The target was a macro domain-containing protein from Actinomycetes, possibly just one domain of it.

Target sequence: MVVIEVVRGDITEENVDAVVTAANESLLGGGGVDGAVHRAAGPRLAEAGAAIGPCLPGDAMATPAFDLDPPIRHVIHTVGPVWEGGDQGEAEVLASCYRRSVQVAEELGARSMAFPAIATGVYGYPAD

Starting minibinder: MIIRIFEEDGDFEIESVVPSKKGEVVERVYESKSVKEDLDKTVEILMKANKLMQELEEEEAKQ

Co-folded model of the target and the binder:
């Protein structure tokens, strides 16, 4: 049985096989959740990201999880849309982030994964 | 907040006894017996879960 839950917690402390980070295209780290993931995994995460990047919006790529392992074995880097009012294809790009991340996790053999919020700007409010 | 996706074995016998997951579950959004047929569905649910997280975070920010 596959279960999807919204939980309150720190993604770097999840007991899952793969953790998704809301990355920028360079995969070298940033602020927010991506900053927290890089800090917890250590500097080898950025080195691995540099070797496989850049990653385009709507795509996802995996690296080892480094210091997050155990229990997290993989970090999946996905690049969300640049939010510009909600009518520039942002929803389609966001859906692609989820699709690619799930596909990557399946290719890695992950049986569990966690996502942060993706593309949720402070005042961004997508149309329903 | 975060979205967790995982597989549970069988008929729920694991969940009632073993607190192996960290974090407080706010909402269980989806349960399915078959993951293979449901990639498009899974993406749809993840999009809805992300919207739910936005709404909950906005409510918390007003307090």
């Amino acid at each position: 049985m596959v279960v999807i839950e919204v939980v309150r917690g720190d993604i770097t402390e999840e007991n899952v096989d793969a953790v998704v980070t809301a990355a920028n295209e360079s995969l070298l780290g940033g602020g927010g959740v991506d900053g927290a993931v890089h800090r917890a995994a250590g500097p080898r995460l950025a080195e691995a990201g540099a070797a496989i990047g850049p990653c385009l919006p709507g795509d996802a790529m995996a690296t080892p999880a480094f210091d997050l392992d155990p229990p997290i074995r993989h970090v999946i880097h996905t690049v969300g849309p640049v939010w510009e009012g909600g009518d520039q294809g942002e929803a389609e790009v966001l859906a692609s982030c989820y699709r690619r991340s799930v596909q990557v996790a399946e290719e890695l053999g992950a049986r569990s994964m966690a996502f942060p919020a993706i593309a949720t700007g402070v005042y961004g409010y997508p149309a329903d | 907040m975060i979205i967790r996706i995982f597989e549970e074995d069988g008929d729920f016998e694991i969940e009632s006894v073993v607190p192996s997951k960290k974090g407080e579950v706010v909402e269980r959004v989806y349960e399915s017996k078959s993951v293979k047929e449901d990639l498009d569905k899974t993406v749809e649910i993840l999009m809805k879960a992300n919207k739910l997280m936005q709404e909950l975070e906005e409510e918390e920010a007003k307090q």

All structures and outcomes here are a model's predictions, plausible but untested by experiment.

## Mutant 1: Phe6, Lys22, Leu46

The first mutant changed binder Phe6 to Gln, Lys22 to Ile and Leu46 to Arg. In the binder's loops, Phe6 lay against target Val3 and Glu5, and Lys22 against target Glu13. Leu46, in the helix, touched target Tyr98 and Phe115.

The predicted loss was large, and no reliable bound arrangement emerged. Pushing a charged arginine against two aromatic rings was a plausible cause, though all three substitutions could have contributed.

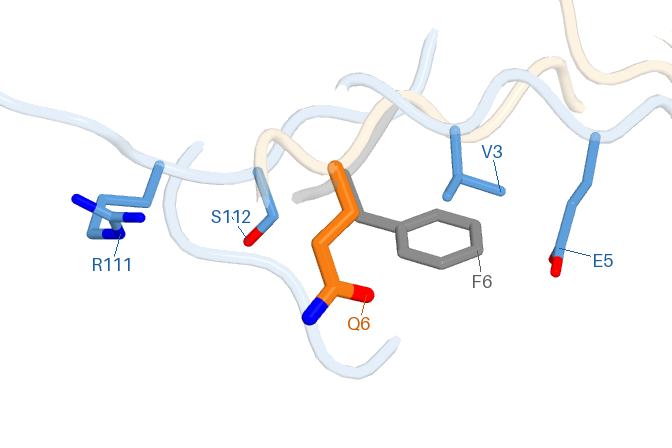
Binder Phe6 to Gln beside target Val3, Glu5, Arg111 and Ser112, with the old side chain gray, the new one orange and target residues blue. These views use one predicted model apiece and draw its polar contacts as dashes; the text counts only contacts that most of the models share.

## Mutant 2: Ser32, Ile45

Next came Ser32 to Pro and Ile45 to Leu. Loop residue Ser32 had a backbone hydrogen bond with target Val2, while Ile45 reached target Ile4 from the helix.

Predicted binding was essentially unchanged, so the starting design remained the running best. Leu45 still met Ile4, but proline, which lacks an amide hydrogen, lost the backbone bond. New packing elsewhere, including binder Ile5 against target Val2, may have compensated.

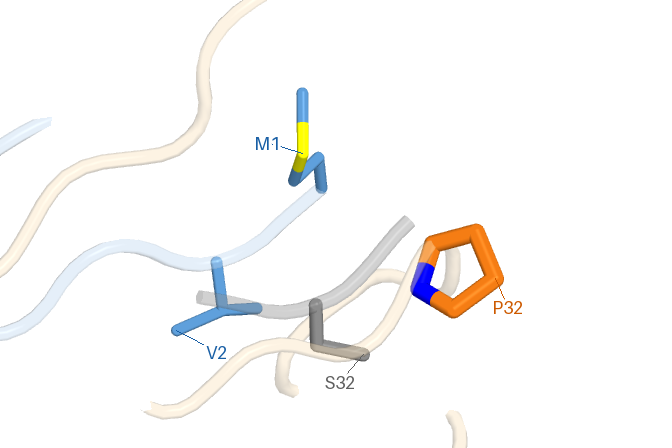
Ser32 to Pro, near target Met1 and Val2.

## Mutant 3: Arg28, Leu46

This mutant combined Arg28 to His with Leu46 to Asn. Arg28, on the binder's second strand, formed a salt bridge with target Glu5, and Leu46 rested on target Tyr98 and Phe115.

The pair was predicted to be harmful, and the binder's placement became uncertain. Either removing the salt bridge or offering a polar amide to an aromatic patch could explain this.

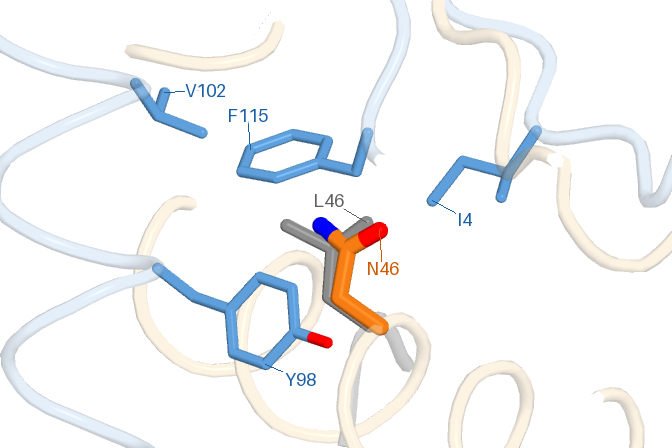
Leu46 to Asn, with target Ile4, Tyr98, Val102 and Phe115.

## Mutant 4: Glu15, Ser16, Ala49

Glu15 to Ala and Ser16 to Met altered the first strand, and Ala49 to Tyr the helix. Neither strand residue had a steady partner, and Ala49 only grazed target Val6.

The result was a large predicted gain and a new running best. The binder shifted, giving up contacts at its N-terminus as its first strand paired with the target. Ala15 made backbone hydrogen bonds with target Met113 and Phe115. Met16 did likewise with target Glu5 and Val7, and nestled its side chain against Ile4, Val6 and Tyr98. Binder Tyr49 also covered Val6. Nonpolar side chains probably suited this hydrophobic surface better, although no substitution was tested alone.

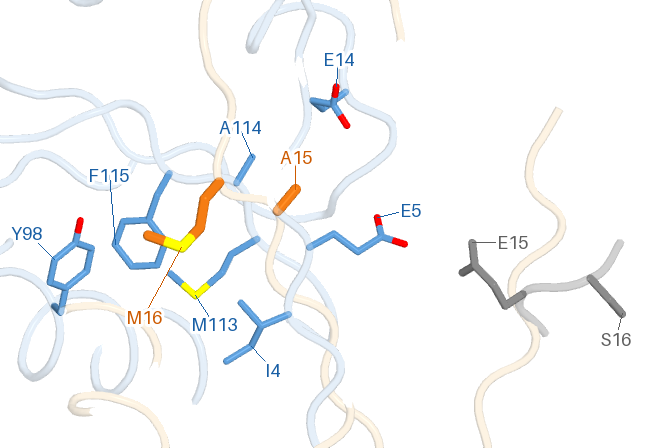
Ser16 to Met and Glu15 to Ala near target Ile4, Tyr98, Met113 and Phe115, with the old binder overlaid on the new pose.

## Mutant 5: Val18, Val29

Val18 to His and Val29 to Phe replaced one valine on each strand. Val18 had backbone bonds to target Val7 and Gly9, and Val29 to target Ile4.

The modelled interface deteriorated sharply. Phe29 kept its bond and added packing against Ile4, but His18 lost Val7, and binder Phe12 came unpaired from target Met1 and Val3. Valine's branched side chain favors strands, so removing it may have loosened the pairing.

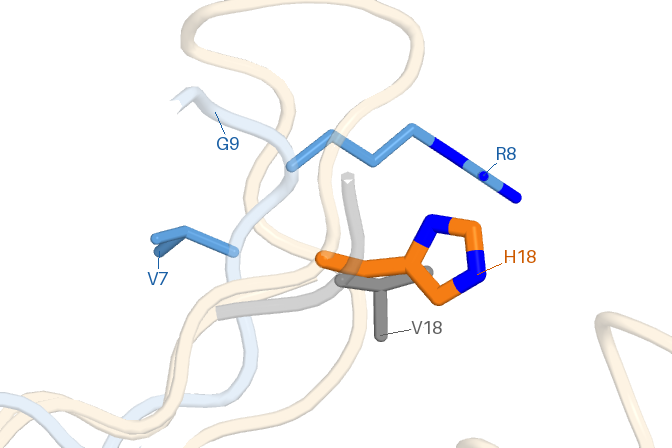
Val18 to His, alongside target Val7, Arg8 and Gly9.

## Mutant 6: Glu8, Val18

Here Glu8 to Trp accompanied Val18 to Asn. Glu8 brushed target Arg111 from a loop, while Val18 paired with target Val7 and Gly9.

Predicted binding was greatly reduced. The binder moved, leaving Asn18 without a lasting contact and Trp8 just reaching target Met1. Asparagine is a poor strand former, which again suggested that position 18 mattered for backbone pairing.

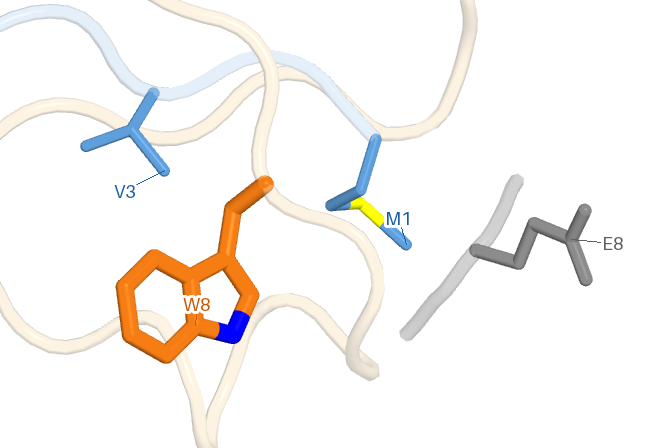
Glu8 to Trp near target Met1 and Val3, with the old binder overlaid on the new pose.

## Mutant 7: Arg4, Met16, Glu55

The substitutions were Arg4 to Gln, Met16 to Phe and Glu55 to Asp. Loop residue Arg4 formed a salt bridge with target Glu5, Met16 sat against target Ile4, Val6 and Tyr98, and helical Glu55 had no regular partner.

Together they caused a large predicted loss. Gln4 found hydrogen bonds to target Glu5 and Glu14, but Phe16 kept only glancing contacts. A rigid ring may not have fitted where flexible methionine did.

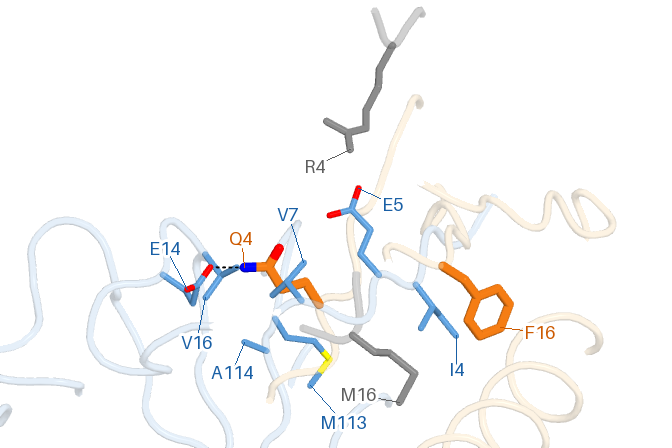
Met16 to Phe and Arg4 to Gln near target Ile4, Glu5, Val7 and Glu14, with the old binder overlaid on the new pose.

## Mutant 8: Arg4, Glu60

Arg4 to Gly and Glu60 to Thr changed two charged residues. Arg4 formed a salt bridge with target Glu5, and Glu60, late in the helix, with target Arg8.

This was predicted to be very harmful. Gly4 made no stable contact, and Thr60 held Arg8 through a hydrogen bond instead. Lost charge pairing was the likely cost, perhaps compounded by glycine's flexibility.

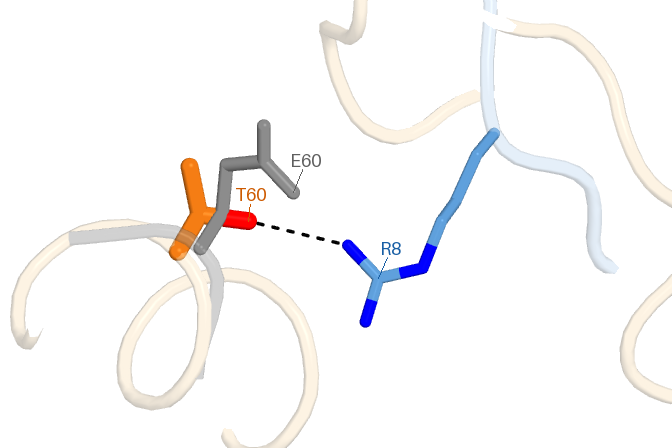
Glu60 to Thr, beside target Arg8.

## Mutant 9: Phe6, Ser34, Asp40

This mutant carried Phe6 to Tyr, Ser34 to Asp and Asp40 to Asn. In the running best's loops, Phe6 had no steady contact and Ser34 skimmed target Met1 and Val2. Asp40, on the helix, formed a salt bridge with target Arg99.

Predicted binding fell steeply. Tyr6 hydrogen-bonded to target Glu5 and the binder's N-terminus regained contacts, but Met16 lost target Ile4, and Asn40 offered Arg99 only a neutral partner. The missing charge, or competition between loop and first strand, may have been responsible.

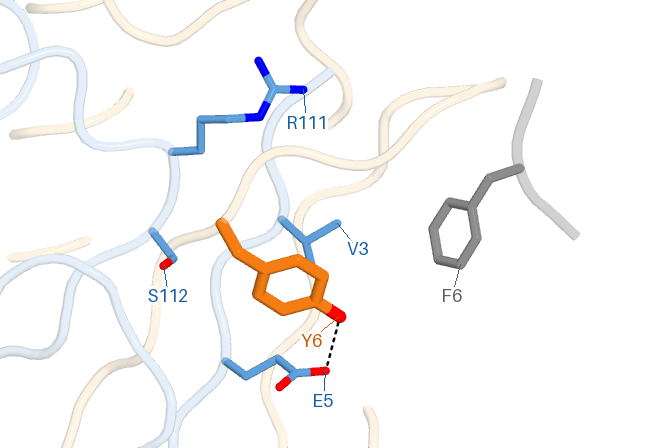
Phe6 to Tyr near target Val3, Glu5, Arg111 and Ser112, with the old binder overlaid on the new pose.

## Mutant 10: Lys22, Val43, Lys51

Lys22 to Glu came with two helix substitutions, Val43 to Tyr and Lys51 to Val. Lys22 sat near the like-charged target Arg8, Val43 fitted against target Ala95, Tyr98 and Arg99, and Lys51 had no consistent partner.

A large predicted loss followed, with no dependable pose. Glu22 should have suited Arg8, so suspicion fell on tyrosine being too bulky for valine's place.

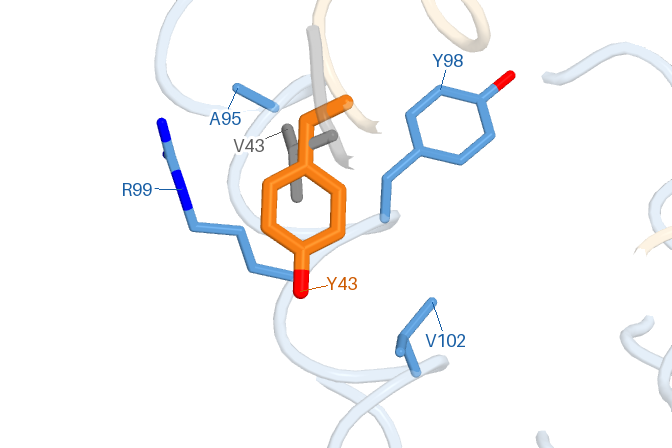
Val43 to Tyr, with target Ala95, Tyr98, Arg99 and Val102.

## Mutant 11: Ile3, Gln54

Ile3 to Arg was paired with Gln54 to Glu. Ile3, in the N-terminal loop, had no settled contact, and Gln54 leaned on target Thr120 from the helix.

Predicted binding improved, making this the running best. Arg3 remained unengaged and Glu54 still touched Thr120, so the contacts did not explain the gain.

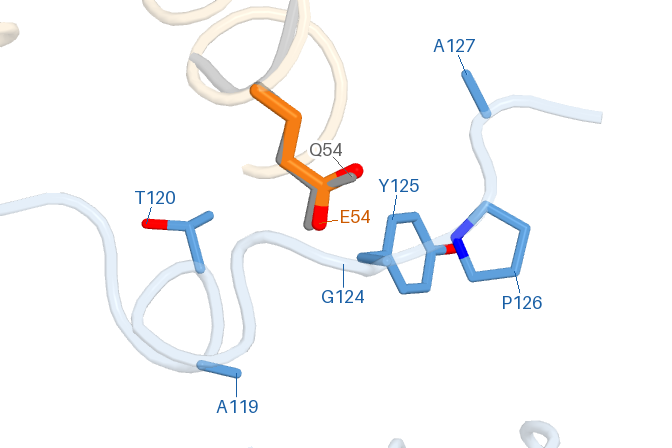
Gln54 to Glu, among target residues including Ala119, Thr120 and Tyr125.

## Mutant 12: Met1, Arg3, Glu13

Binder Met1 to Arg, Arg3 to Ile and Glu13 to Arg followed. Met1 grazed target Glu5 and Arg3 had no steady partner. On the first strand, Glu13 touched target Ser112 and made backbone bonds with Arg111 and Met113.

The set was predicted to be harmless, but was not carried forward. Neither loop residue engaged the target, and Arg13 kept glutamate's contacts. The charge reversal was probably tolerated because those hydrogen bonds used the backbone.

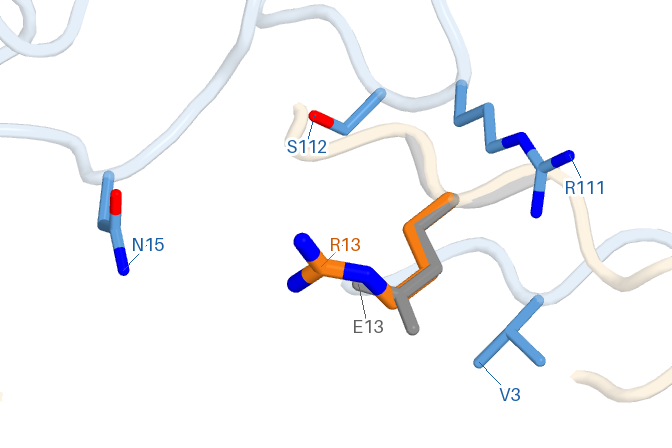
Binder Glu13 to Arg, near target Val3, Asn15, Arg111 and Ser112.

## Mutant 13: Glu7, Val29, Leu56

This mutant made Glu7 to Ser, Val29 to Ala and Leu56 to Ile. Loop residue Glu7 brushed target Arg111, Val29 paired with target Ile4, and Leu56 lay against target Arg8 from the helix.

The modelled interface deteriorated. Ala29 kept its backbone bond, but Ser7 had no firm contact, Ile56 hardly reached Arg8, and binder Glu57 lost its hydrogen bond to target Thr120. The helix end may have sat less snugly.

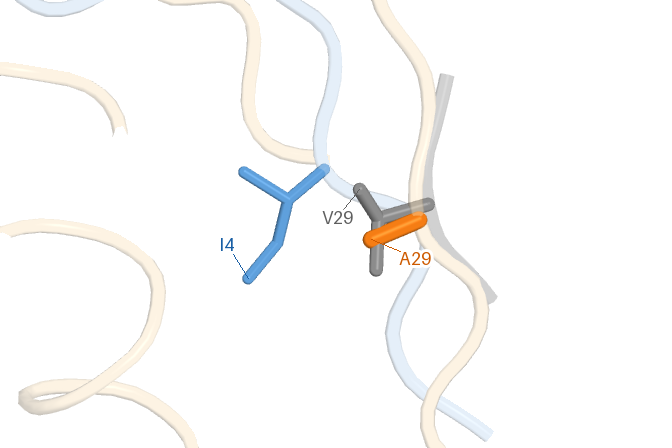
Val29 to Ala, beside target Ile4.

## Mutant 14: Ser32, Ile45

Ser32 to Pro and Ile45 to Leu returned on a different background. Ser32 now only skimmed target Met1, while Ile45 still touched target Ile4.

This time the pair was predicted to be helpful and joined the running best. Both new residues kept those contacts and binder Leu46 lost Ile4, so the contacts offered no clear reason. Possibly proline cost less than in mutant 2 because Ser32 no longer had a backbone bond with the target to lose.

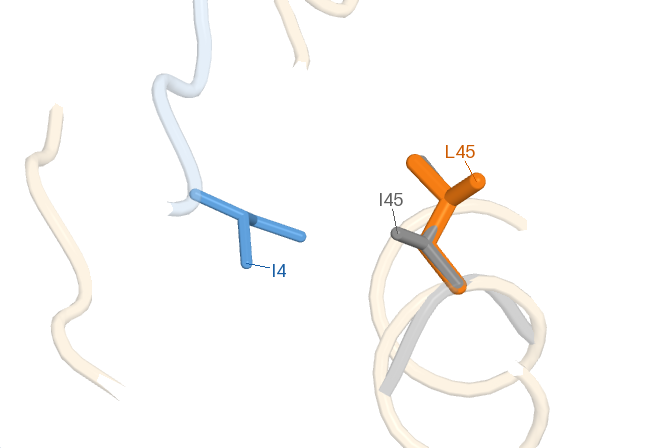
Ile45 to Leu, beside target Ile4.

## Mutant 15: Met16, Val43

Met16 to Lys and Val43 to Asp introduced two charges. Met16 had contacted target Ile4, Val6 and Tyr98, and Val43 target Ala95, Tyr98 and Arg99.

Predicted binding was drastically reduced, and the binder could not be placed with confidence. Both sites were largely hydrophobic, so stripping water from a charged group at either was probably expensive.

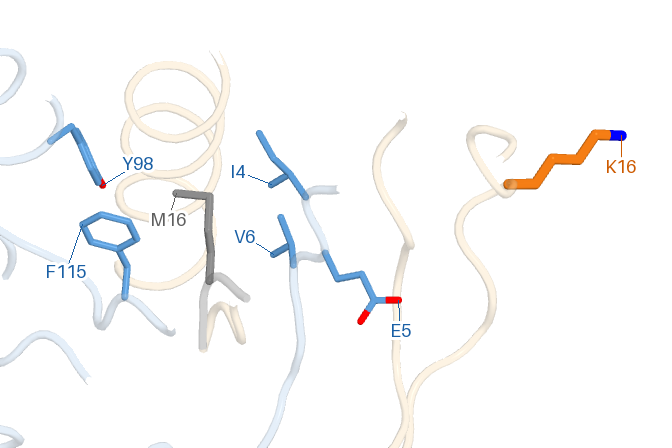
Met16 to Lys near target Ile4, Val6, Tyr98 and Phe115, with the mutant overlaid on the earlier pose.

## Mutant 16: Asp11, Val17, Leu39

Asp11 to Glu, Val17 to Ile and Leu39 to Val each added or removed one carbon. Loop residue Asp11 hydrogen-bonded to the backbone of target Met1. Val17, on the first strand, touched target Val7, Gly9, Ile11 and Glu14, and helical Leu39 met target Arg99, Val102 and Gln103.

The predicted loss was large. Glu11 dropped the hydrogen bond, Ile17 lost Val7, and Val39 scarcely reached Arg99. Side-chain length apparently mattered at one or more of these sites.

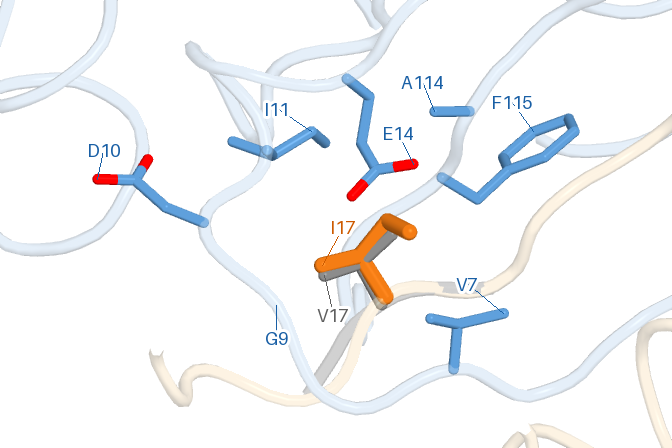
Val17 to Ile, with target Val7, Gly9, Ile11, Glu14 and Phe115.

## Mutant 17: Val25, Lys33

Next were Val25 to Ile and Lys33 to Ile. Val25, on the second strand, rested on target Val7, while Lys33 lightly touched target Met1 and Val2 from a loop.

Predicted binding was reduced. Ile25 kept Val7 and Ile33 gained backbone bonds with Met1 and Val2, but binder Phe12, Ile14 and Tyr30 lost packing against target Ala110, Ile4 and Met1, respectively. The new bonds may have come at that packing's expense.

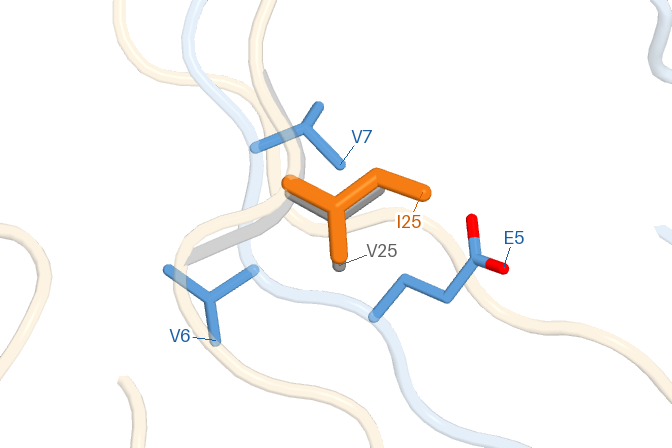
Val25 to Ile, alongside target Glu5, Val6 and Val7.

## Mutant 18: Met16, Glu54

Met16 to Asn was combined with Glu54 to Gln, which restored the starting residue there. Met16 lay against target Ile4, Val6 and Tyr98, and Glu54 against target Thr120.

The modelled interface deteriorated badly. Asn16 kept no steady contact, and Gln54 merely brushed target Ala119. A short polar side chain probably could not replace methionine's packing, though the reversion may have added to the loss.

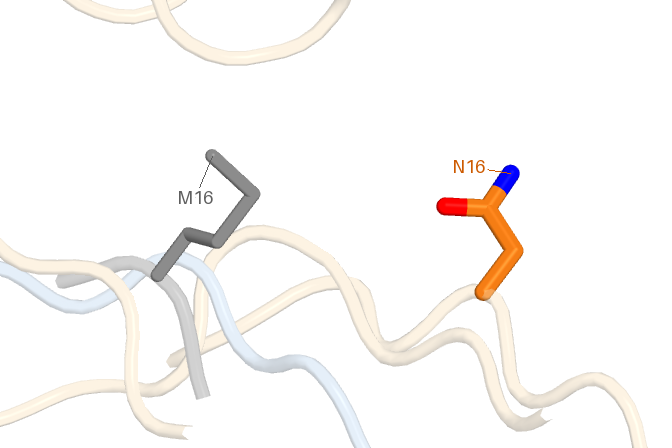
Met16 to Asn, with the old binder overlaid on the new pose and no target residue near enough to draw.

## Mutant 19: Glu13, Glu27, Leu46

This mutant changed binder Glu13 to Trp, Glu27 to Ile and Leu46 to Trp. Glu13 had backbone bonds with target Arg111 and Met113, and Glu27, on the second strand, with target Val6. Leu46 touched target Tyr98 and Phe115.

The combination was predicted to be highly harmful and gave no trustworthy pose. Position 13 had already accepted arginine, so crowding by Trp46 seemed a likelier, though unproven, cause.

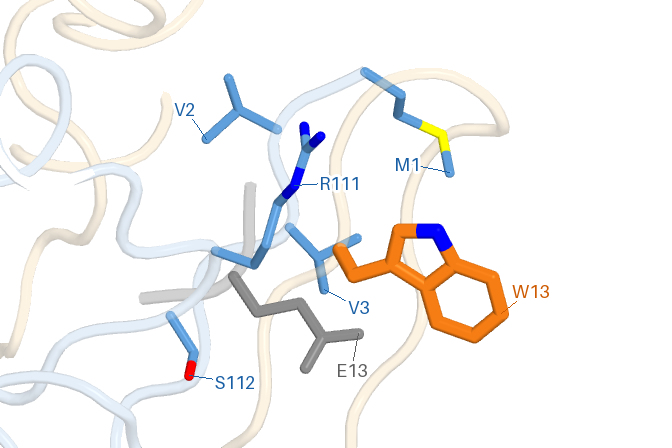
Binder Glu13 to Trp near target Met1, Val3, Arg111 and Ser112, with the mutant overlaid on the earlier pose.

## What the predictions favored

The best design overall was mutant 14, a large predicted gain over the start with a confidently modelled interface. It carried Ile3 to Arg, Glu15 to Ala, Ser16 to Met, Ser32 to Pro, Ile45 to Leu, Ala49 to Tyr and Gln54 to Glu.

Final sequence: MIRRIFEEDGDFEIAMVVPSKKGEVVERVYEPKSVKEDLDKTVELLMKYNKLMEELEEEEAKQ

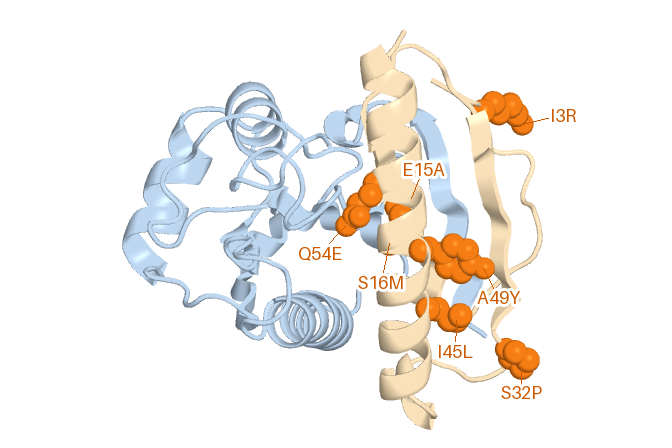
The final complex, with the target pale blue, the binder pale orange and side chains that differ from the start as orange spheres.

The predictions favored a binder that paired two strands with the target's backbone, through positions 12 to 18 and 24 to 31. The first strand did best with small Ala15, flexible, hydrophobic Met16, and valines at 17 and 18. Mutants with an aromatic, charged or short polar replacement for Met16 all fared much worse, whereas position 13 tolerated a charge reversal.

Along the helix, the models preferred moderately sized aliphatic residues, Leu39, Val43 and Leu46, against the surface around target Tyr98, with Leu45 and Tyr49 covering target Ile4 and Val6. At the edges they favored complementary charges: binder Asp40 facing target Arg99, Glu60 facing target Arg8, and Arg28 facing target Glu5.

Because substitutions always came in groups, these preferences remained inferences. Taken together, the predictions argued against weakening the strand pairing, neutralizing the salt bridges, or putting charged, polar or bulky aromatic side chains at binder positions 16, 43 and 46.